# Reading a Minibinder Interface on a HerA Barrel Protein

The target is a helicase HerA barrel domain-containing protein from Anaerolineaceae, possibly a single domain of it. Its binding site is mostly helical, with a leucine-rich patch bordered by polar and charged residues.

Target sequence: MKRTGLGYALNATSLGCTAGCRMNIEDYPILGEMVTVTAPDGSTIYGVVTNIHILDDGLVRQLATTEPIDSKVIEDNRKYRTVPLEFTLAFVGFKKEEKVIHLLPPTPPLSLESVFRCSDDELRTFMQAGKIGGYLRYLVGEKQILNFDLVAAHFRYTMAIFNEEEKQGWLEQSTRTLTHLYRNDYATLNQLLHSLAESAMFNS

Starting binder: SFDFDFDDDDDDDDDDDDDDSDDEKIVKKLFKASYKDFKKKLKKNGLGNPKTEKEAKKLFGLFLKFFKEEIREQKKQ

Modelled complex:
């Protein structure tokens, strides 16, 4: 079975890590997707992509300020010169000895560990483990980005993978979890609800 | 599927459950107002259609259902 490699871990904390790659047309990180990386103890760490940073370089800056730019130069730059990028992960769980646990991993990954896109089957297994949807608490705590837009992006990603029966089960369990997390904060829950409802309108 | 329905027109369907507490009735009104706000946004942006409104209505209903459950659980303490 082939796994889609997205890049390599750069540095990590107990809460998450950054990874580096070179953008290409077929295999680039997507905001809100689930990824995996191996810890030193051999366990699988699960993370959600929380940010993607396309790195600026001097040549691109010079081309962007040059008048006029031939469309072929732009095309060639995109085809033959890969753009470095970094992406960030929030850790949401791990698997050890075939048991999926929705807790922060005991040990972060080492630098240069490969980061892989989670397969559809692996994603289903992770999402259905333990207290279903419990890992969402790590996403709503993100402060660097519009928190509710991140949760909505994750829902767009996961809902696009599931069939109608899976979508129903996931929605029921995830809304139960989110409602519990904000049971004493209706104003915040209402903002989250609107973000999720708007995201559902744009699912392909 | 959920067994709760939001209706913009309340004249022929009593949304209040006889077993609902005063707090649950207040929360139901909050969620109804929130959904009406969401529908206004859809109309303003030209985005409303029956399918997307049905999906949004389901989501609002699920959140209301579980929020009422949380209120009931807090009262058991």
């Amino acid at each position: 079975m082939k796994r889609t490699g997205l890049g390599y871990a750069l540095n990590a904390t107990s809460l998450g890590c950054t990874a580096g790659c070179r953008m290409n047309i077929e295999d680039y990180p997507i905001l809100g997707e689930m990824v995996t990386v191996t810890a030193p103890d051999g366990s699988t760490i699960y993370g959600v992509v929380t940010n993607i940073h396309i790195l600026d370089d001097g040549l691109v800056r010079q081309l962007a300020t040059t008048e006029p730019i031939d469309s072929k130069v732009i095309e060639d730059n995109r085809k033959y010169r890969t753009v470095p990028l970094e992406f960030t992960l929030a850790f949401v769980g791990f698997k050890k000895e075939e048991k999926v646990i929705h807790l922060l991993p005991p040990t972060p990954p080492l630098s240069l560990e490969s980061v892989f896109r989670c397969s559809d089957d692996e994603l289903r297994t992770f999402m259905q483990a333990g207290k279903i949807g419990g890992y969402l608490r790590y996403l709503v705590g993100e402060k660097q980005i519009l928190n509710f837009d991140l949760v909505a992006a994750h829902f767009r990603y996961t809902m696009a993978i599931f069939n109608e029966e899976e979508k129903q089960g996931w929605l029921e369990q995830s809304t139960r979890t989110l409602t519990h997390l904000y049971r004493n904060d209706y104003a915040t829950l209402n903002q989250l609800l609107h973000s999720l409802a708007e995201s559902a309108m744009f699912n392909s | 599927s959920f067994d709760f329905d939001f209706d913009d027109d309340d004249d022929d369907d009593d949304d209040d459950d006889d077993d609902d507490s005063d707090d649950e009735k207040i929360v139901k009104k909050l969620f109804k107002a929130s959904y009406k706000d969401f529908k206004k946004k859809l109309k303003k942006n030209g985005l409303g259609n029956p399918k997307t409104e049905k999906e949004a209505k389901k989501l609002f209903g699920l959140f209301l259902k579980f929020f009422k459950e949380e209120i009931r659980e807090q009262k058991k303490q």

The binder meets this site mainly through two helices. It has 77 residues, so all higher residue numbers below belong to the target. All structures and binding effects here are model predictions, and experiments might show otherwise. Each mutant is built on, and compared with, the baseline: the best design so far.

## 1. Phe38 and Glu70

What happens when we change the binder's Phe38 to Tyr in helix 1 and Glu70 to Ser in helix 2?

Result: Predicted affinity holds about level, and the baseline stays. Tyr38 gains a hydrogen bond to the target's Ala197 backbone but stops touching His194 and Glu198. Ser70 loses the hydrogen bond to His180, which binder Glu69 picks up. Gains and losses may cancel.

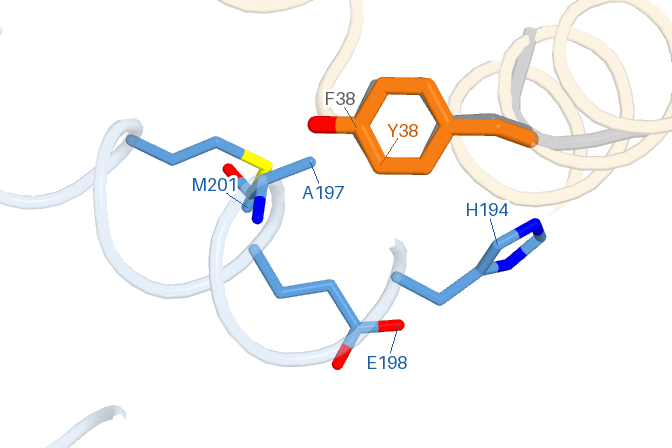
Phe38 to Tyr, with the old side chain gray, the new one orange, and target His194, Ala197, Glu198 and Met201 blue. Only one of the repeated predictions is pictured each time, with dashes for its possible hydrogen bonds; the discussion ignores those that don't recur across predictions.

## 2. Ser34 and Phe38

How does helix 1 take Ser34 to Thr with Phe38 to His?

Result: The modelled interaction gets much weaker. In the baseline, Ser34 hydrogen-bonds to Asn190 and His194, while Phe38 lies against His194, Ala197 and Glu198. An extra methyl or a more polar ring may disturb this arrangement, but the mutant cannot be placed reliably.

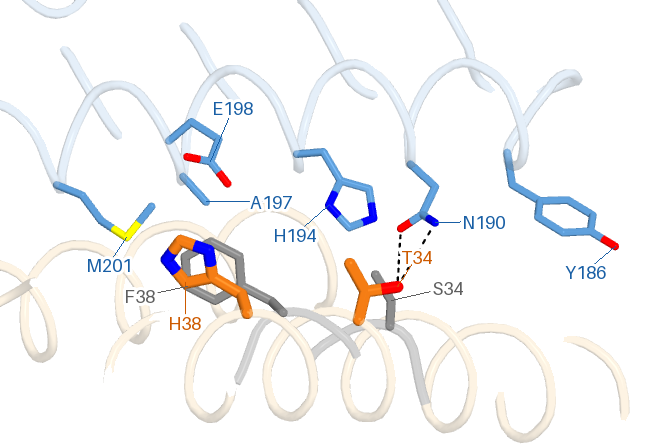
Ser34 to Thr and Phe38 to His, with target Asn190, His194, Ala197 and Glu198.

## 3. Phe63 and Gln74

What about Phe63 to Asn and Gln74 to Ala, both in helix 2?

Result: Predicted affinity falls steeply, and the binding geometry becomes uncertain. Phe63 normally sits among Thr175, Leu178, Leu189, Leu193 and Leu196, a greasy setting that probably disfavors a small polar amide. Alanine also cannot make Gln74's hydrogen bond to Asn184.

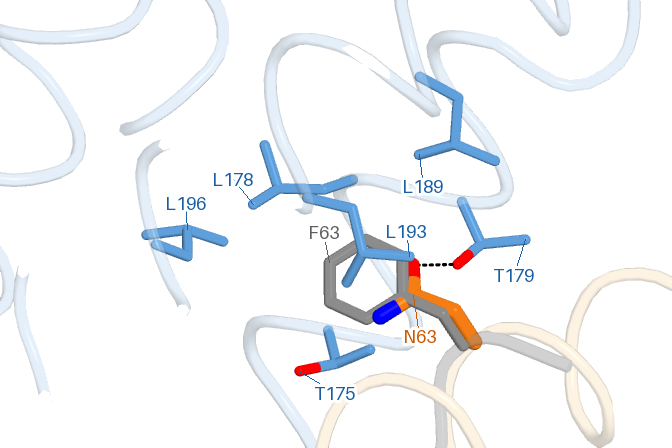
Phe63 to Asn, with target Thr175, Leu178, Leu189, Leu193 and Leu196.

## 4. Lys58 and Phe66

Where do Lys58 to Asn and Phe66 to His, also in helix 2, leave us?

Result: This mutant comes out ahead in the prediction and becomes the baseline. Lys58 has no lasting partner, whereas Asn58 hydrogen-bonds to Gln168. His66 still rests against Thr175, Arg176 and Thr179, and adds hydrogen bonds to Thr175 and the Glu172 backbone. Binder Lys65 also gains a salt bridge to Glu172. Hydrogen-bonding groups seem to suit this polar border, though neither mutation can be credited alone.

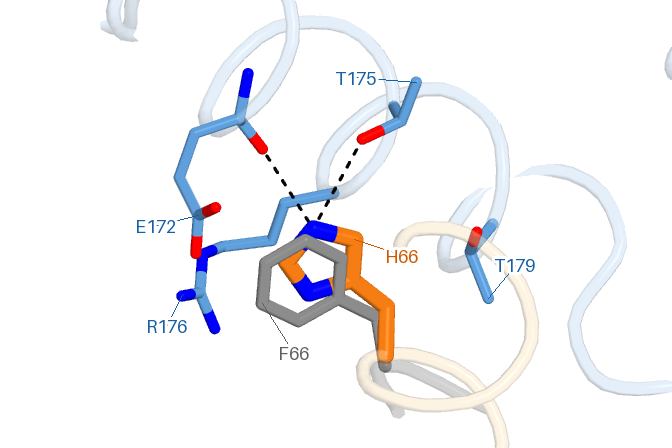
Phe66 to His, with target Glu172, Thr175, Arg176 and Thr179.

## 5. Lys65 and Gln74

What do two hydrophobic replacements, Lys65 to Phe and Gln74 to Ile, do?

Result: The modelled interaction weakens sharply. The salt bridge to Glu172 and the hydrogen bond to Asn184 disappear, and neither new side chain settles against the target. Hydrophobicity apparently offers little where the partners are polar.

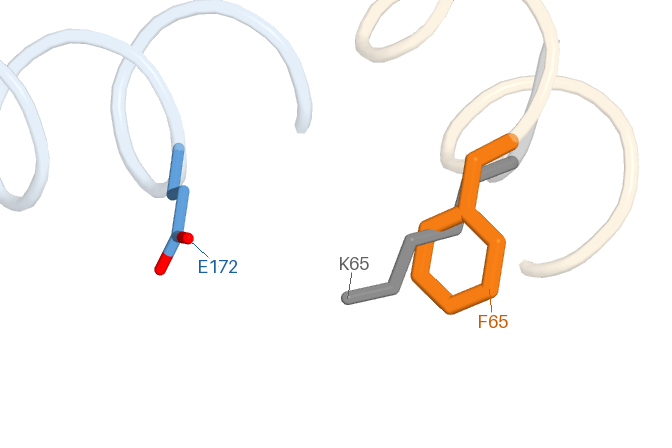
Lys65 to Phe, with target Glu172.

## 6. Asn58 and Phe60

How does Asn58 to Met fare alongside Phe60 to Glu?

Result: The pair comes out far behind in the prediction, with no dependable placement. Methionine cannot reproduce the hydrogen bond to Gln168. Glutamate puts a charge where helix 2's Phe60 covers Leu193 and His194, and burying that charge is probably costly.

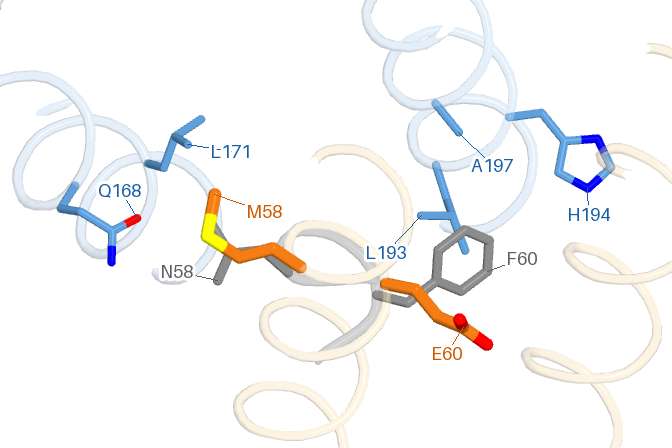
Asn58 to Met and Phe60 to Glu, with target Gln168, Leu193 and His194.

## 7. Asp37 and Phe60

And if we combine Asp37 to Val with Phe60 to Val?

Result: Predicted affinity drops a long way, leaving the docking unresolved. Asp37, in helix 1, has no regular target contact, so suspicion falls on position 60. Valine is hydrophobic but may be too short to replace the ring against Leu193 and His194.

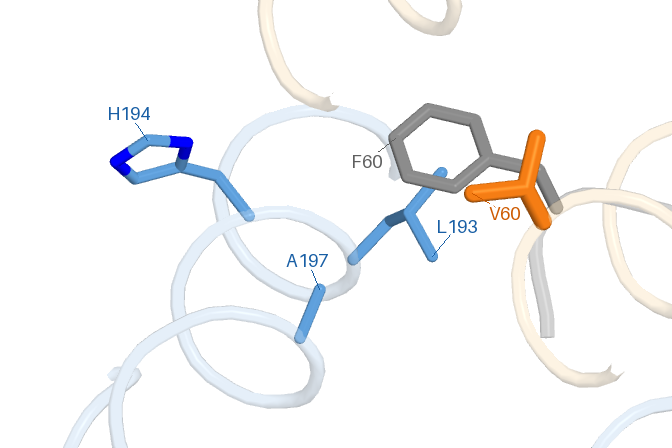
Phe60 to Val, with target Leu193, His194 and Ala197.

## 8. Phe31 and Phe63

What follows from two aromatic swaps, Phe31 to Tyr and Phe63 to Trp?

Result: The modelled interaction gets far weaker, and no trustworthy complex emerges. Helix 1's Phe31 ordinarily touches Tyr186 and Leu193, where a hydroxyl may be hard to accommodate. Tryptophan may also fit poorly among the leucines around position 63.

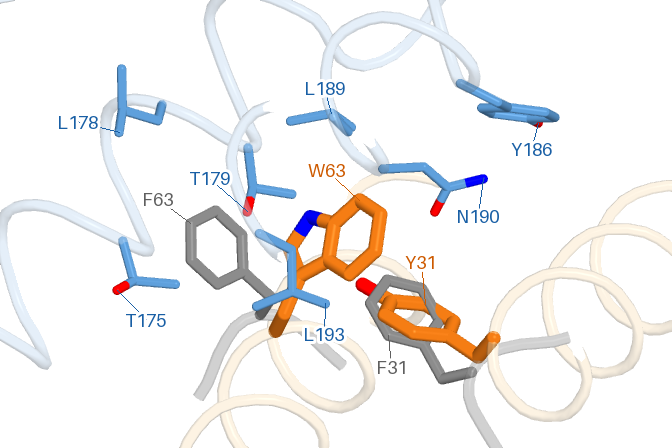
Phe31 to Tyr and Phe63 to Trp, with target Leu178, Tyr186, Leu189 and Leu193.

## 9. Leu30 and Phe67

What would you expect from Leu30 to Lys in helix 1 and Phe67 to Tyr in helix 2?

Result: Predicted affinity rises, and both mutations join the baseline. Lys30 preserves leucine's packing and backbone hydrogen bond with Tyr186. Tyr67 retains contact with Thr179, Arg183 and Leu189, reaches Tyr186, and hydrogen-bonds to the Arg183 backbone. Adding a hydroxyl while keeping the ring plausibly helps, although Lys30 may contribute.

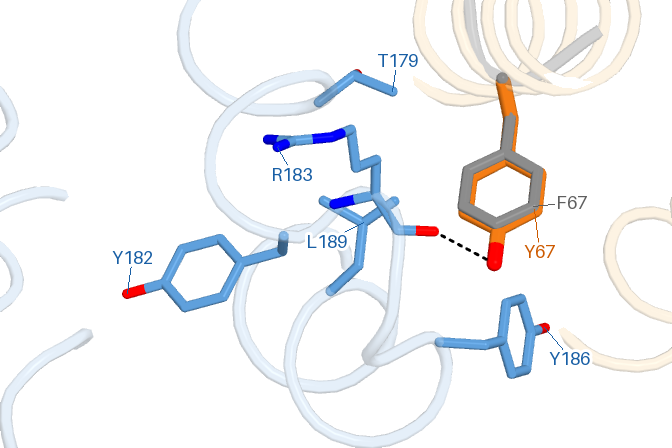
Phe67 to Tyr, with target Thr179, Arg183, Tyr186 and Leu189.

## 10. Asp14 and Asp37

How does the binder respond to Asp14 to Glu and Asp37 to Lys?

Result: The modelled interaction is essentially unchanged, so neither is kept. Loop position 14 and helical position 37 have no consistent target partner before or after, which may explain why even a charge reversal is tolerated.

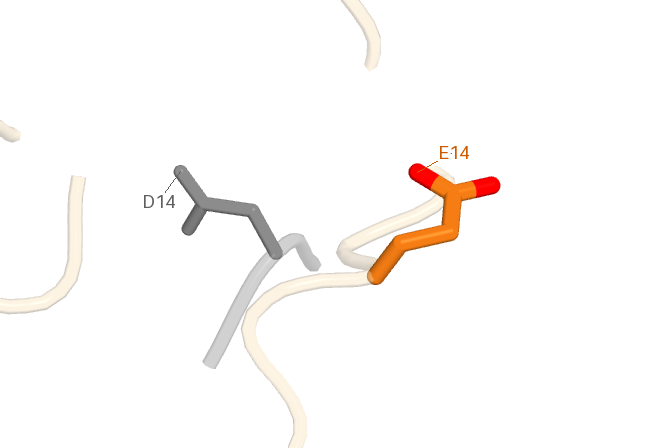
Asp14 to Glu, with no target residue near enough to draw.

## 11. Asp3 and Val27

What comes of Asp3 to His in a loop and Val27 to Ala in helix 1?

Result: The mutant roughly ties in the prediction, and the baseline stands. Neither position engages the target in either form. Binder Tyr67 loses its contacts with Arg183, without an evident cost, which cautions against leaning too hard on one hydrogen bond.

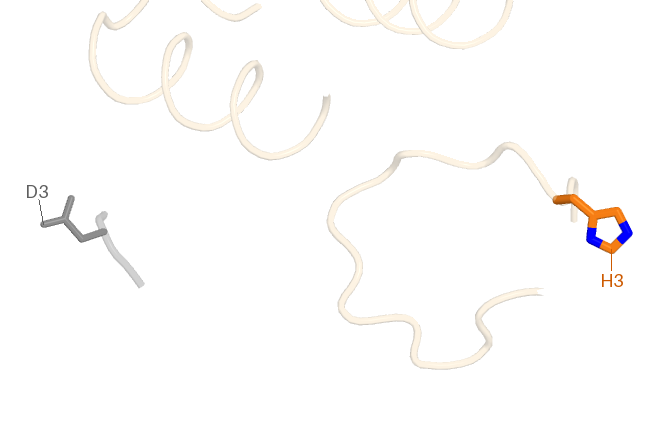
Asp3 to His, with the old binder overlaid on the new pose and no target residue in range.

## 12. Glu55 and Ala56

What about neighboring mutations in helix 2, Glu55 to Asn and Ala56 to Val?

Result: Predicted affinity hardly moves, and neither is adopted. Asn55 gives up the salt bridge to Lys167 and only grazes Ala200 and Ser204. Val56, like alanine, just brushes Ala197 and Met201. Either the bridge matters little or packing changes elsewhere compensate.

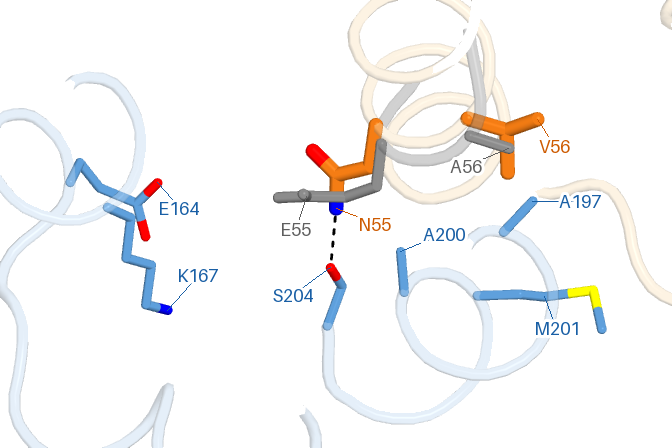
Glu55 to Asn and Ala56 to Val, with target Lys167, Ala197, Ala200, Met201 and Ser204.

## 13. Phe38 and Thr52

How do Phe38 to Thr and Thr52 to Val play out?

Result: The modelled interaction becomes much weaker. The binder shifts: Thr38 meets Asn190 and His194, abandoning the ring's contacts with Ala197, Glu198 and Met201. Val52 touches those three, where Thr52 touches only Met201, but binder Lys30 and Ser34 lose hydrogen bonds to Tyr186 and His194, respectively. The ring may help hold helix 1 in register.

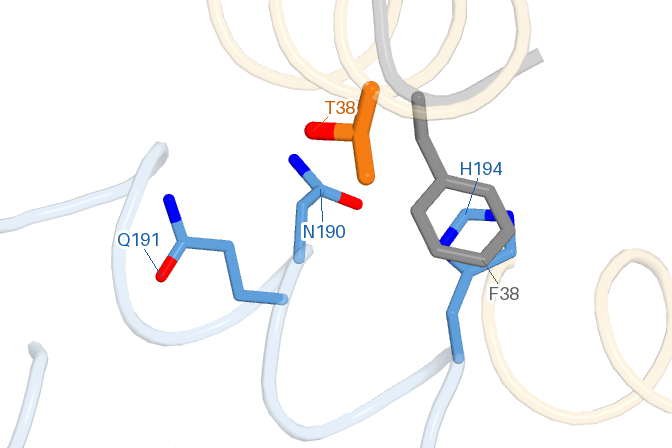
Phe38 to Thr, with the old binder overlaid on the new pose beside target Asn190, Gln191 and His194.

## 14. Phe31 and Leu59

What is the effect of Phe31 to Met with Leu59 to Ala?

Result: Predicted affinity falls. Met31 keeps Tyr186 but loses Leu193. Whereas Leu59 nestles against Leu196 and Ala197, alanine only skims Leu193 and Ala197. Thinner hydrophobic coverage is a likely cause, and binder Lys30 and Glu55 lose polar contacts too.

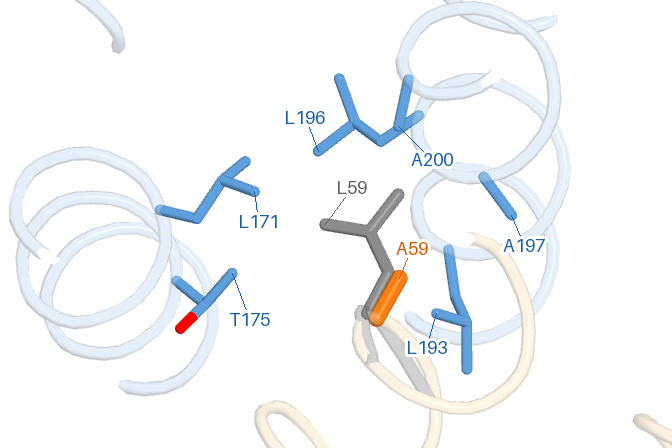
Leu59 to Ala, with target Leu193, Leu196 and Ala197.

## 15. Phe63 and Glu70

Where does Phe63 to Met land when paired with Glu70 to Gln?

Result: It comes out far behind in the prediction. Met63 retains most of the ring's partners but misses Leu196. Gln70 still touches His180, yet loses that hydrogen bond and the Arg183 contact. Both a flexible chain replacing the ring and the missing negative charge may matter.

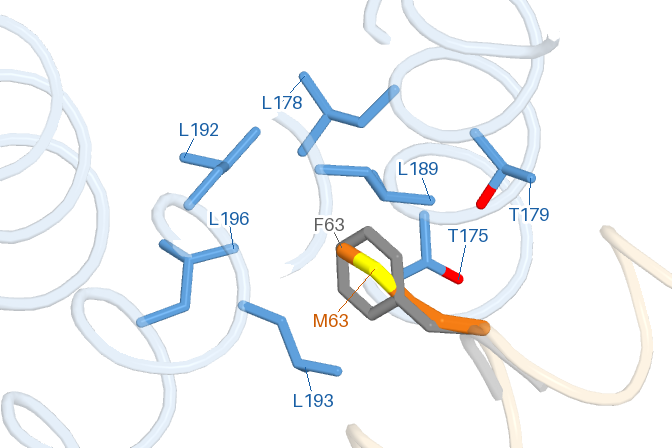
Phe63 to Met, with target Thr175, Leu178, Leu189, Leu193 and Leu196.

## 16. Thr52 and Phe63

What happens with Thr52 to Ser and Phe63 to Ala?

Result: Predicted affinity falls sharply. Ser52 preserves the Met201 contact, but Ala63 reaches only Leu193, and binder His66 loses its hydrogen bond to Thr175. An underfilled leucine patch is the likeliest explanation.

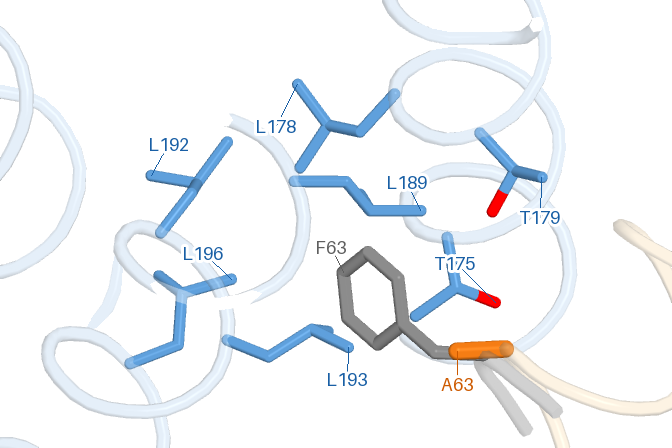
Phe63 to Ala, with target Thr175, Leu178, Leu189, Leu193 and Leu196.

## What this target wants

The best design is mutant 9, carrying Leu30 to Lys, Lys58 to Asn, Phe66 to His and Phe67 to Tyr. It comes out far ahead of the start in the prediction, with a confidently modelled interface.

Final binder: SFDFDFDDDDDDDDDDDDDDSDDEKIVKKKFKASYKDFKKKLKKNGLGNPKTEKEAKNLFGLFLKHYKEEIREQKKQ

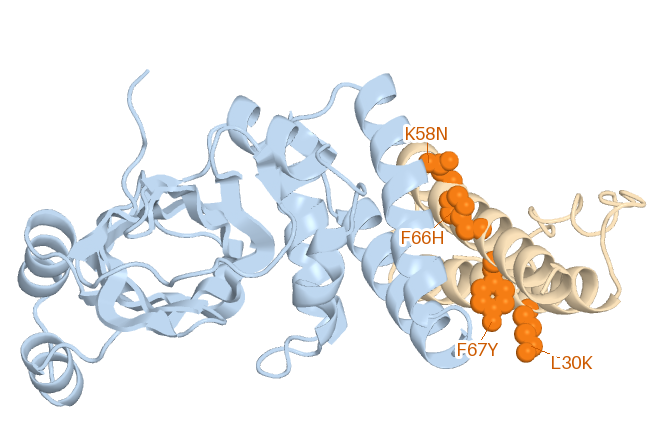
The final complex, with the target pale blue, the binder pale orange, and side chains that differ from the start as orange spheres.

The predictions favor a hydrophobic core on the binder: Phe63 among the target's leucines, supported by Phe31, Leu59 and Phe60, with an aromatic ring, Phe or Tyr, at position 38. Shape seems to count, since mutants carrying Asn, Trp, Met or Ala at 63 all trail badly, though each includes a second mutation.

Around that core, they favor hydrogen-bonding side chains: Ser34 facing Asn190 and His194, Asn58 facing Gln168, Glu70 facing His180, and Gln74 facing Asn184. Lys65 supplies a positive charge opposite Glu172, while His66 and Tyr67 combine ring packing with hydrogen bonds.

They disfavor shrinking, enlarging or charging most core positions, and replacing the border's polar partners with greasy ones. Mutations confined to positions off the interface leave predicted affinity about where it is.